# Which Side Chains Suit This Blue Copper Protein?

## The target and its site

What is the target? It is a blue (type 1) copper domain-containing protein from Hyphomicrobiales, and the sequence may be one domain of it. Proteins of this family typically carry electrons.

Target sequence: MALAGGAITGLALADVVQSVSQKGREFQPGEITIKRGQSIAIVNDDADLLHHAYLRTTAFSFDSGDQKPGARFEVAFTEAGTFTVRCAIHPKMKLVVTVQ

The binder is an antibody Fv, a heavy-chain and a light-chain variable domain, each numbered sequentially from its first residue.

Starting design: VH: QVQLLESGGKLVKPGGSLRLSCAASGFTLSDYFMIWIRQAPGKGLEWISYIDPEDGAEIYADSLMGRFTISRDNAKNSLYLQMNSLRTEDTAVYYCARVDENTVVPSDVVLYIDHWGQGTLVTVSS VL: DIVMTQSPLSLPVTPGEPASISCRSSQSLLGNPIDSDLEWYLQKPGQSPQLLIYLASKRFSGVPDRFSGSGSGTDFTLKISRVEAEDAGVYYCMQGLEFPLTFGGGTKVEIK

Predicted complex (target, then binder):
């Protein structure tokens, strides 16, 4: 289990409510809806590809770094809104996260 | 009518700096991926950088070694390329270009460069 | 980086005759089982490039039907069925599968 900066925030990662697979150079599912404060897991299920999930907005940002095959990246969404997660390697990869 | 107009190209000495501008009209620049591409005299096309439509990541060709920065100003509907530590091999016509995205669902994204500006010449010479 | 190799480097063509340009990538450009992330651009003399073909075979809006793209994976071809004087220029292929985006070296089509 990977922890994304939990010690600095003082927040424990909430239970993961959604797993999103990176497979065939796409996010599966490509659209999800979660509640503010909930976490997702992004898992590289491509056996031969690196991936690199990121989100950069003025309100909220993250960067997974290189995701080797089998890598699991967990992230909490603390801001309400609609966010587009992309891959820094593959221009066409797109995950839309709606946070209520 | 979509138009892209680059400006700011001029003669500079090696080690100098220069900022290129790209004025967009006929569309909202922040709705599109935008890129810079250059072409050295008599040579082919080389991608430089890319900025996504949200306040998102800039991605650069590794060969630029952190010397160039892409940015945009949404109020002016303009794209910029800040170029530092210029070298003679940076001599080129610099194009800004718009990438159109057609997404039916997030798992089916089509991207292509649908408009190019006319280019602005940067000459790096002592 | 994905290396894109074009041939020939120069292609003189008589007006009305066909032309064929080859592009090869160092890695498969299949982004999904069907589509290859390969584009073709034309740069006419003194002009900026313009898009002709995307996804290896789909003509961009306004591009005449004498232009056709084919190929998949690593081997791609642009064909012009009957070359016209306005088709003179340098043709570039480009891969859009992964960063850095890379272009072929170009094929100069000259009308004779």
């Amino acid at each position: 289990m990977a922890l994304a900066g939990g010690a600095i925030t003082g927040l424990a990662l909430a239970d993961v409510v959604q797993s999103v697979s990176q497979k065939g150079r796409e996010f599966q599912p490509g659209e999800i809806t979660i509640k503010r404060g909930q976490s997702i897991a992004i898992v590289n299920d491509d056996a031969d590809l690196l991936h690199h999930a990121y989100l950069r907005t003025t309100a909220f940002s993250f960067d997974s770094g290189d995701q080797k095959p089998g890598a699991r990246f967990e992230v909490a969404f603390t801001e309400a809104g609609t966010f587009t997660v992309r891959c820094a390697i593959h221009p066409k990869m797109k995950l839309v996260v709606t946070v209520q | 009518q979509v138009q892209l107009l680059e400006s700011g190209g001029k003669l500079v000495k090696p080690g100098g700096s220069l900022r290129l501008s790209c004025a967009a009209s006929g569309f909202t620049l922040s709705d599109y991926f935008m890129i810079w591409i250059r072409q050295a005299p008599g040579k082919g096309l080389e991608w430089i950088s890319y900025i996504d439509p949200e306040d998102g990541a800039e991605i650069y060709a590794d060969s630029l070694m952190g010397r160039f920065t892409i940015s945009r100003d949404n109020a002016k509907n303009s794209l910029y390329l800040q170029m530092n530590s210029l070298r003679t091999e940076d001599t080129a016509v610099y194009y800004c270009a718009r990438v159109d995205e057609n997404t039916v669902v997030p798992s089916d994204v089509v991207l292509y460069i649908d408009h190019w500006g006319q280019g602005t010449l940067v000459t790096v010479s002592s | 980086d994905i290396v894109m190799t074009q041939s020939p480097l120069s292609l003189p063509v008589t007006p009305g005759e066909p032309a064929s340009i080859s592009c090869r990538s160092s890695q498969s450009l299949l982004g999904n089982p069907i589509d290859s992330d390969l584009e073709w651009y034309l740069q006419k003399p003194g002009q900026s490039p313009q898009l002709l073909i995307y996804l290896a075979s789909k003509r961009f809006s306004g591009v005449p039907d004498r232009f056709s793209g084919s190929g998949s994976g690593t081997d791609f071809t642009l064909k012009i069925s009957r070359v016209e004087a306005e088709d003179a220029g340098v043709y570039y292929c480009m891969q859009g599968l992964e960063f850095p985006l890379t272009f072929g070296g170009g094929t100069k089509v000259e009308i004779k």

Every structure and every binding outcome here is computed; no experiment stands behind them.

What does the site offer? Much of it is positively charged: target R25, R56, R86, K92 and K94. Among these lie target Y54, the acidic E26 and E31, and a less polar stretch at A88, I89 and P91. In the starting design, heavy-chain E101 forms salt bridges with target R86 and K94, and light-chain D37 forms one with target K92. Heavy-chain F33, I59, V109 and L111 and light-chain L97 and F99 add packing. This design is the first baseline.

## Heavy-chain F33I

Can a branched aliphatic side chain replace an aromatic one in CDR-H1? In the baseline, heavy-chain F33 packs against target R86. The edit keeps the position greasy but removes the ring.

Result: Predicted binding is far weaker, and the baseline stays. The model no longer places I33 with confidence, so its contacts cannot be read. A likely reason is that isoleucine lacks the flat aromatic face that can stack on arginine.

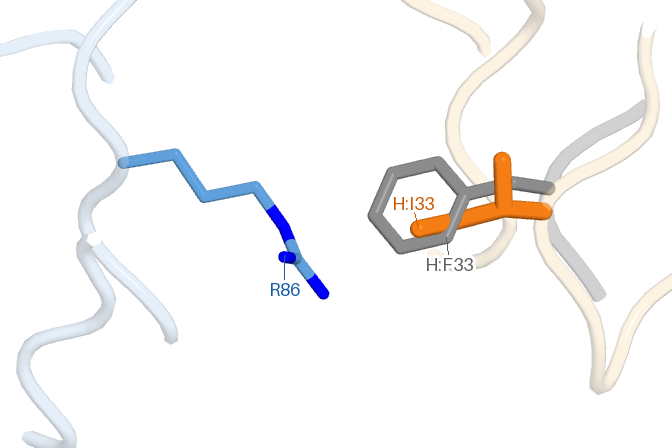
Heavy-chain F33I beside target R86, with the old side chain in gray, the new one in orange and the target in blue. Throughout, dashed lines are the polar contacts of just the one model drawn; only those that persist from model to model count as bonds in the text.

## Heavy-chain P106K and S107A with light-chain L30I

What do three edits do together? In CDR-H3, heavy-chain P106 packs on target G30 and E31, while S107 only grazes target E26. In CDR-L1, light-chain L30 hydrogen-bonds to target R25 through its backbone.

Result: This candidate has weaker predicted binding, so the baseline is kept. K106 still reaches target E31 but not G30, A107 touches E26 as lightly as before, and I30 keeps its backbone bond. Contacts from heavy-chain D55 and I59 and light-chain F99 also disappear. The loss may reflect this thinner packing, but no single edit can be blamed.

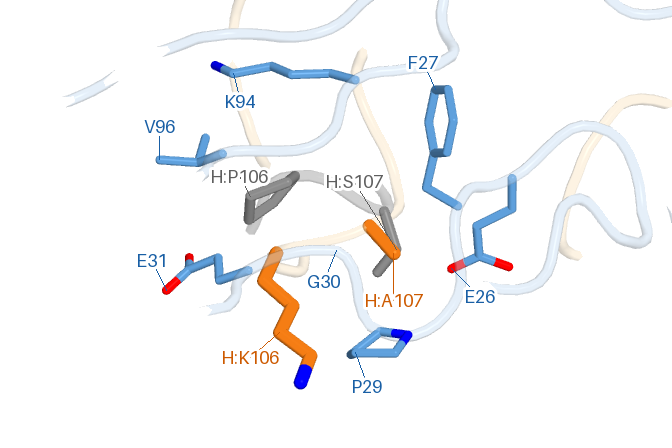
Heavy-chain P106K and S107A near target E26, F27, P29, G30, E31, K94 and V96.

## Heavy-chain I59F

Is there room for a ring in CDR-H2? Heavy-chain I59 packs on target A88, and the edit puts a larger, aromatic side chain there.

Result: Predicted binding is about the same, and the baseline stays. F59 touches target H52 as well as A88, but the whole pose shifts. Heavy-chain D52 gains a salt bridge with target R86 while E101 loses its own. These exchanges plausibly cancel out.

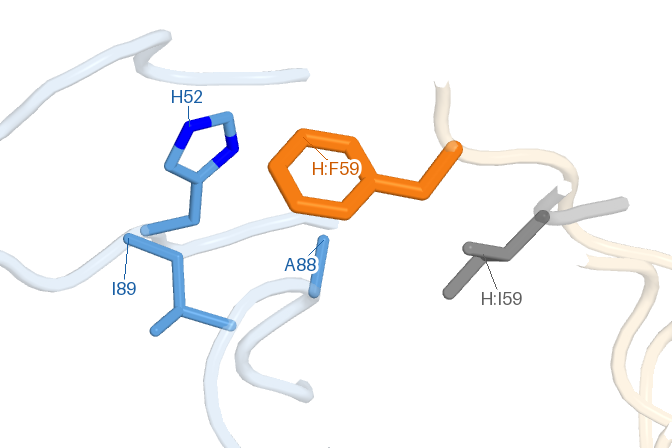
Heavy-chain I59F beside target H52, A88 and I89.

## Heavy-chain V109N and V110T

Can neighboring valines in CDR-H3 turn polar? Heavy-chain V109 packs on target K92 and K94; V110 makes only slight contact with K92.

Result: Far weaker predicted binding follows, and the baseline is unchanged. Neither new side chain has a dependable modelled position. Losing greasy surface at V109, the better-connected residue, may be the cause, though the pair is not separated.

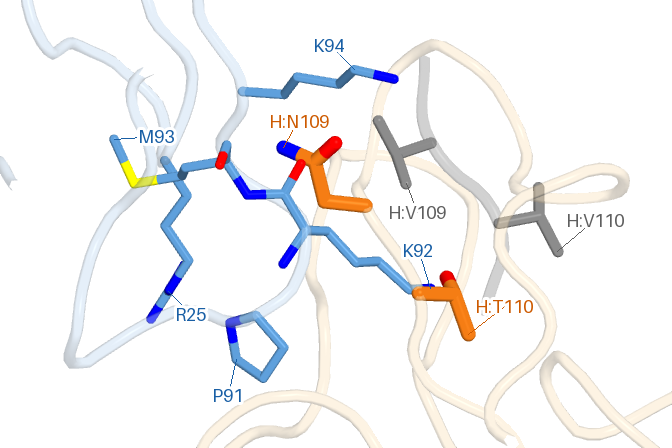
Heavy-chain V109N and V110T laid onto the earlier design's pose, near target R25, P91, K92, M93 and K94.

## Heavy-chain E54H

Does an acidic residue at the edge of CDR-H2 matter? Heavy-chain E54 lies close to target T84 and R86 but has little contact with either. Histidine replaces it.

Result: Predicted binding is stronger, and this candidate becomes the baseline. H54 itself makes no steady contact with the target. Nearby, heavy-chain D52 now packs on target Y54, and the backbone of G56 hydrogen-bonds to target R56. The gain may come from this resettled loop, but the contacts do not show why histidine would cause it.

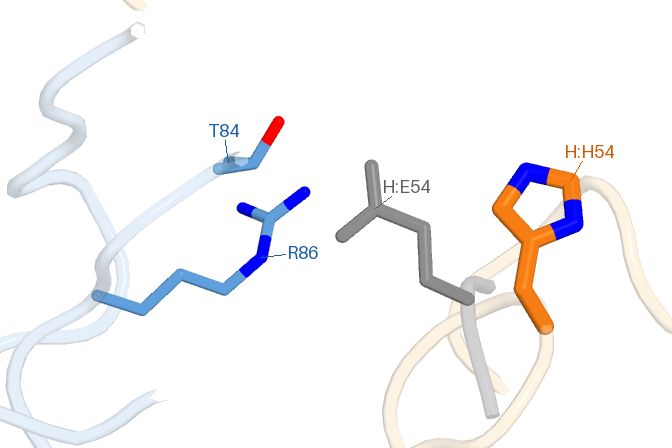
Heavy-chain E54H beside target T84 and R86.

## Light-chain D37N

What if the negative charge in CDR-L1 goes, while size and shape barely change? Light-chain D37 packs on target K92 and forms a salt bridge with it.

Result: The prediction is far weaker binding, and the baseline holds. N37 has no confident placement. Asparagine is neutral and cannot form that salt bridge, which probably contributes to the loss.

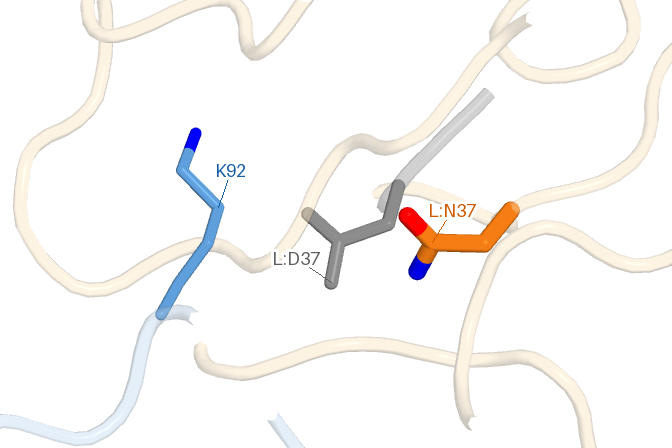
Light-chain D37N beside target K92.

## Heavy-chain S107N with light-chain F99N

Can asparagine serve in two loops at once? Heavy-chain S107, in CDR-H3, grazes target E26. Light-chain F99, in CDR-L3, packs on target I89 and P91 and shares a backbone-to-backbone hydrogen bond with I89.

Result: Predicted binding is stronger, and both edits enter the baseline. The N107 side chain packs on target E26 and hydrogen-bonds to the backbone of F27. The N99 side chain bonds to the backbone of A88, while the older contacts remain. Amide side chains can satisfy exposed backbone polar groups, a likely benefit here, though this candidate cannot divide the credit.

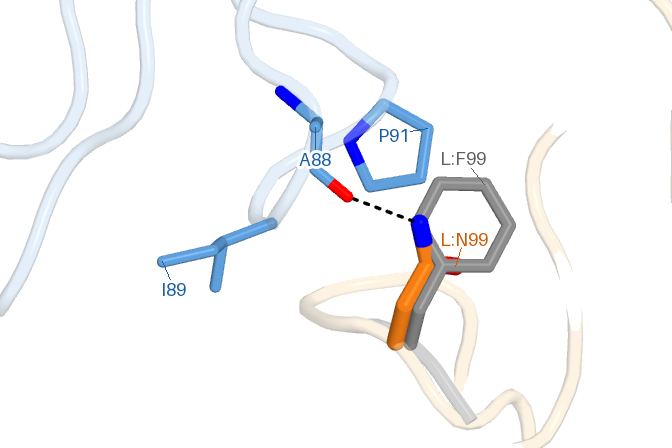
Light-chain F99N beside target A88, I89 and P91.

## Heavy-chain I59W

Would a still larger aromatic suit heavy-chain position 59? I59 again packs on target A88 in this baseline, and tryptophan is much bulkier.

Result: Binding is predicted to be weaker, so the baseline stays. W59 gains packing on target H52 and Y54 and a hydrogen bond to Y54, yet light-chain N99 no longer packs on I89. Tryptophan's bulk may cost more than its added contacts bring.

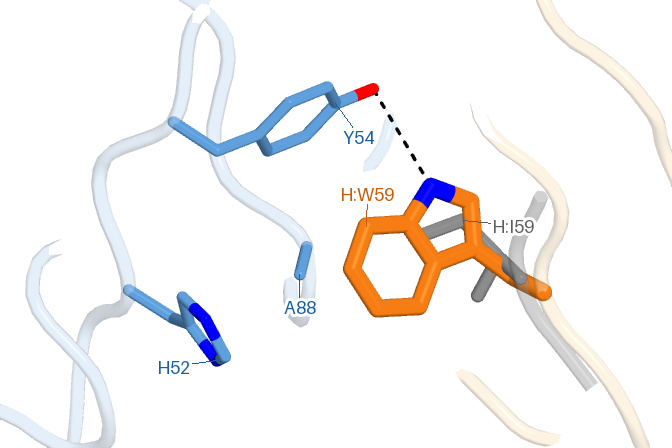
Heavy-chain I59W beside target H52, Y54 and A88.

## Light-chain L97S

How much does a greasy side chain matter in CDR-L3? Light-chain L97 packs on target R25, and serine is smaller and polar.

Result: Predicted binding weakens, and the baseline is retained. S97 makes only marginal contact with target R25, I89, H90 and P91. It is probably too short to cover the arginine as leucine does.

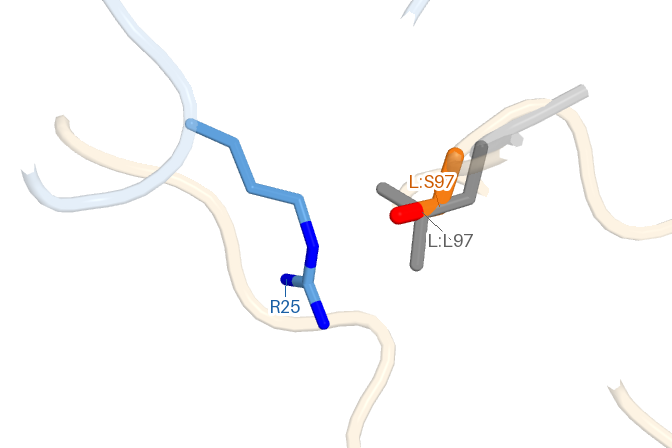
Light-chain L97S beside target R25.

## Heavy-chain N107S

Does the baseline need asparagine at heavy-chain 107? N107 packs on target E26 and hydrogen-bonds to the backbone of F27. This edit restores the original serine while light-chain N99 stays.

Result: Predicted binding is about the same, and the baseline keeps N107. S107 merely brushes target E26, so the lost contacts seem to add little overall. That hints that N99 matters more to the earlier gain, although it is never tested alone.

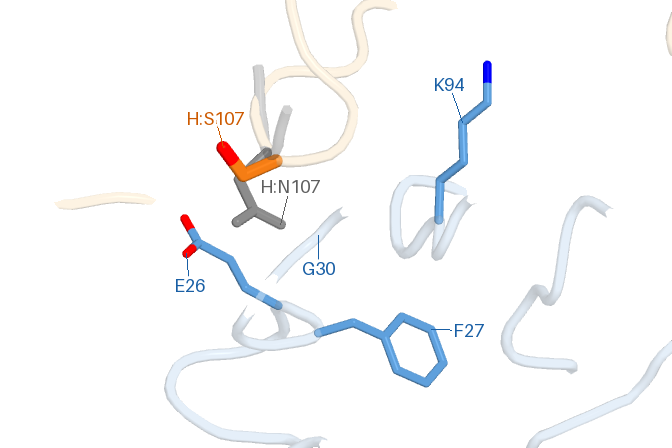
Heavy-chain N107S near target E26, F27, G30 and K94.

## Heavy-chain D52Y

Can tyrosine take over from a small acid in CDR-H2? Heavy-chain D52 hydrogen-bonds to target Y54 and forms a salt bridge with target R86.

Result: This gives weaker predicted binding, and the baseline stands. Y52 packs on R86 and its side chain bonds to the backbone of P91. However, F33 and E101 both lose their contacts with R86. Tyrosine's size and lack of negative charge probably disturb the group around that arginine.

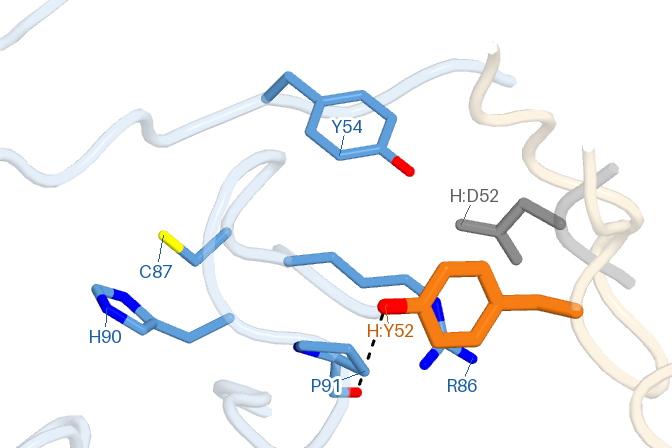
Heavy-chain D52Y near target Y54, R86, C87, H90 and P91.

## Light-chain L97K

What does a long, positively charged side chain do at light-chain 97? In the baseline, L97 packs on target R25.

Result: Predicted binding is far weaker, and the baseline is unchanged. K97 still packs on R25, and light-chain N32 gains a hydrogen bond to target E26. Repulsion between two positive charges is the likely problem.

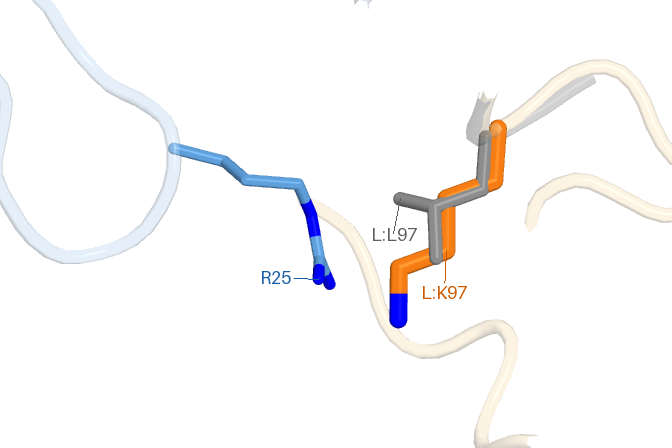
Light-chain L97K beside target R25.

## Heavy-chain L111E

Could an acid near a target lysine help? Heavy-chain L111, in CDR-H3, packs on target P91 and K92, and glutamate would bring a negative charge.

Result: Binding is predicted to be far weaker, and the baseline stays. E111 still packs on K92 but loses P91. The charge probably does not repay the loss of a greasy side chain here.

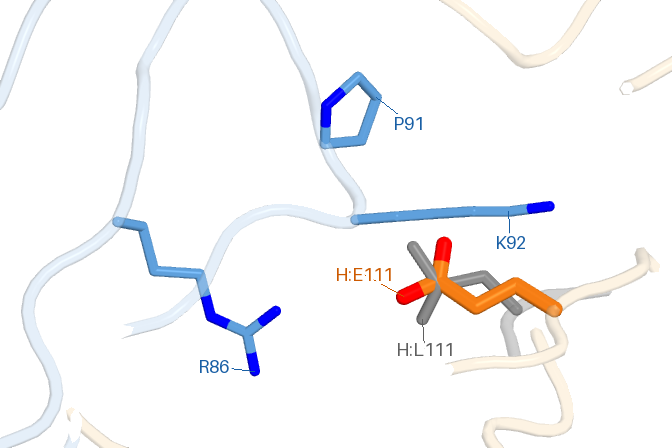
Heavy-chain L111E near target R86, P91 and K92.

## Heavy-chain V109F with light-chain E98W

Is there space for two large aromatics? Heavy-chain V109 packs on target K92 and K94, and light-chain E98 packs on target I89.

Result: The candidate falls far behind in predicted binding, so the baseline remains. Neither aromatic is placed with confidence. Excess bulk is a reasonable suspicion, but the edits are not separated.

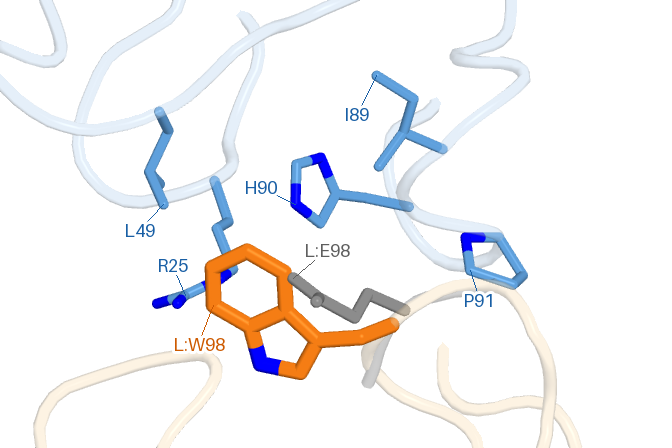
Light-chain E98W laid onto the earlier design's pose, near target R25, L49, I89, H90 and P91.

## Heavy-chain D55S

Does CDR-H2 need its acid at position 55? Heavy-chain D55 packs on target R56, and serine is smaller and uncharged.

Result: Predicted binding is stronger, and S55 joins the baseline. It still packs on R56, while heavy-chain T103 newly packs on target K94. These contacts do not clearly explain the gain.

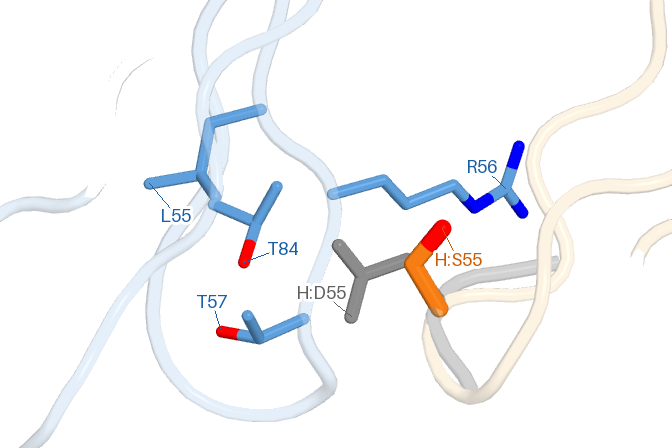
Heavy-chain D55S near target L55, R56, T57 and T84.

## Heavy-chain H54D and A57M with light-chain G96I

What happens when an acid returns to heavy-chain 54 alongside two larger greasy residues? H54 has no steady target contact, A57 packs on target Y54 and R56, and light-chain G96 lightly touches P91.

Result: Stronger predicted binding makes this the new baseline. D54 packs on target T84 and forms a salt bridge with R86. M57 keeps the contacts of A57, and I96 touches P91 and K92 only lightly. The new charge pairing plausibly helps, but the three edits share the credit.

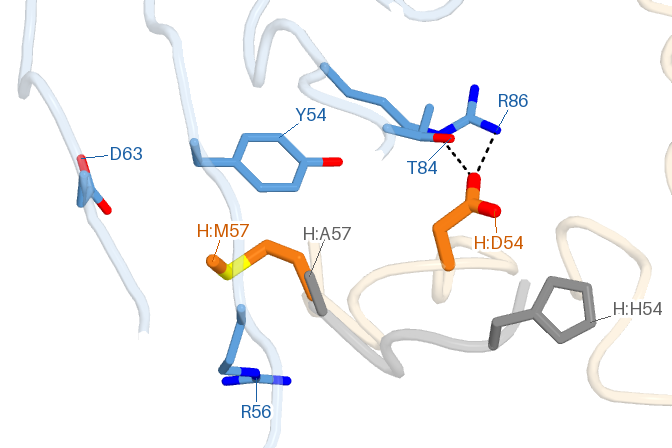
Heavy-chain H54D and A57M near target Y54, R56, D63, T84 and R86.

## Light-chain D37N on the newer baseline

Does the same edit behave alike in a changed design? Light-chain D37 still packs on target K92 and forms its salt bridge.

Result: This time predicted binding is about the same, and the baseline keeps D37. N37 packs on K92 and hydrogen-bonds to it, which may make up for the lost charge. The effect of this edit evidently depends on the surrounding design.

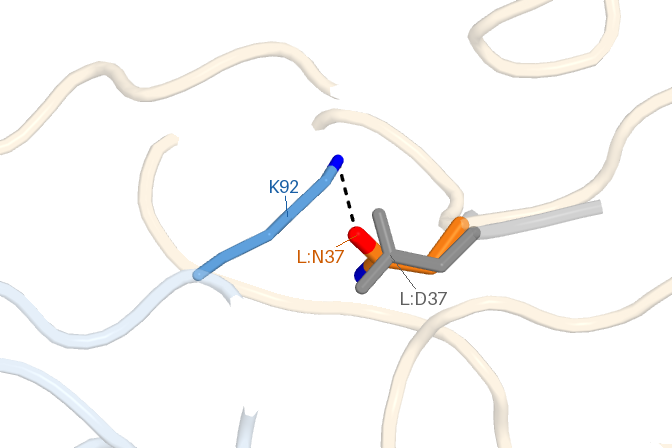
Light-chain D37N beside target K92 in the newer design.

## Heavy-chain D52N with light-chain L97Y

Can a neutral amide and an aromatic replace these two residues? Heavy-chain D52 hydrogen-bonds to target Y54 and packs on Y54 and R86; light-chain L97 packs on target R25.

Result: Predicted binding is weaker, and the baseline stands. N52 keeps the bond to Y54, and Y97 still packs on R25. Elsewhere, the backbone bond from light-chain L30 to R25 is lost. Removing the negative charge near R86 may hurt, but the edits cannot be told apart.

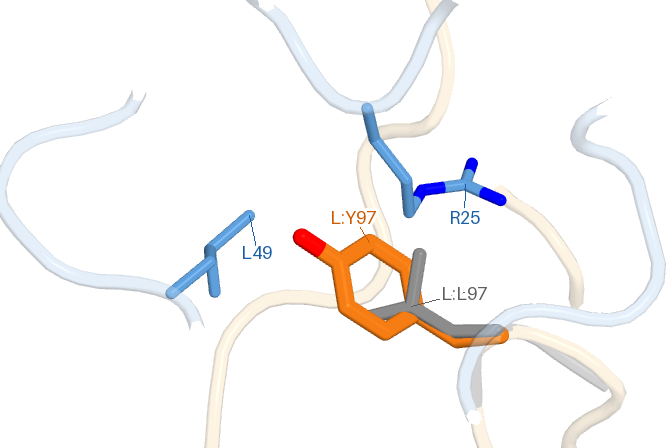
Light-chain L97Y near target R25 and L49.

## The final design

Which design leads? It is the one carrying heavy-chain D55S, H54D, A57M and S107N with light-chain F99N and G96I. Its predicted binding is far stronger than that of the starting design.

Final design: VH: QVQLLESGGKLVKPGGSLRLSCAASGFTLSDYFMIWIRQAPGKGLEWISYIDPDSGMEIYADSLMGRFTISRDNAKNSLYLQMNSLRTEDTAVYYCARVDENTVVPNDVVLYIDHWGQGTLVTVSS VL: DIVMTQSPLSLPVTPGEPASISCRSSQSLLGNPIDSDLEWYLQKPGQSPQLLIYLASKRFSGVPDRFSGSGSGTDFTLKISRVEAEDAGVYYCMQILENPLTFGGGTKVEIK

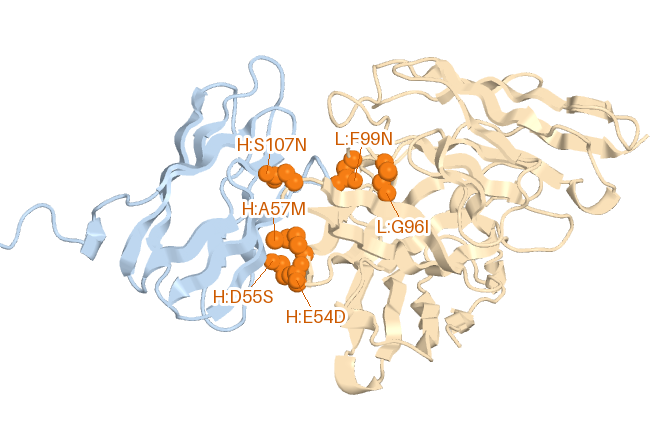
The whole final complex, with the target pale blue, the binder pale orange and the side chains that differ from the start as orange spheres.

## What this target wants from a binder

Where should a binder be greasy? The predictions favor phenylalanine at heavy-chain 33 against target R86, leucine at heavy-chain 111 against P91 and K92, and leucine at light-chain 97 against R25. Serine and lysine both do worse at light-chain 97, and tyrosine does too, though only alongside another edit. Valine is the safest choice at heavy-chain 109, where both replacements fail in paired edits. Heavy-chain 59 accepts isoleucine or phenylalanine, but tryptophan weakens the prediction.

Where does charge or polarity help? Aspartate is favored at heavy-chain 52, near Y54 and R86. At heavy-chain 54, aspartate appears in the best design, though its own share is unproven. Light-chain D37 suits K92, yet asparagine matches it in the later design. Asparagine at light-chain 99 looks promising against the A88 and I89 backbone, while heavy-chain 107 tolerates serine or asparagine.

What should be avoided? Positive charge facing R25, and acids in place of greasy contacts, even beside a lysine. More negative charge is not automatically better on this positive surface: serine outperforms aspartate at heavy-chain 55.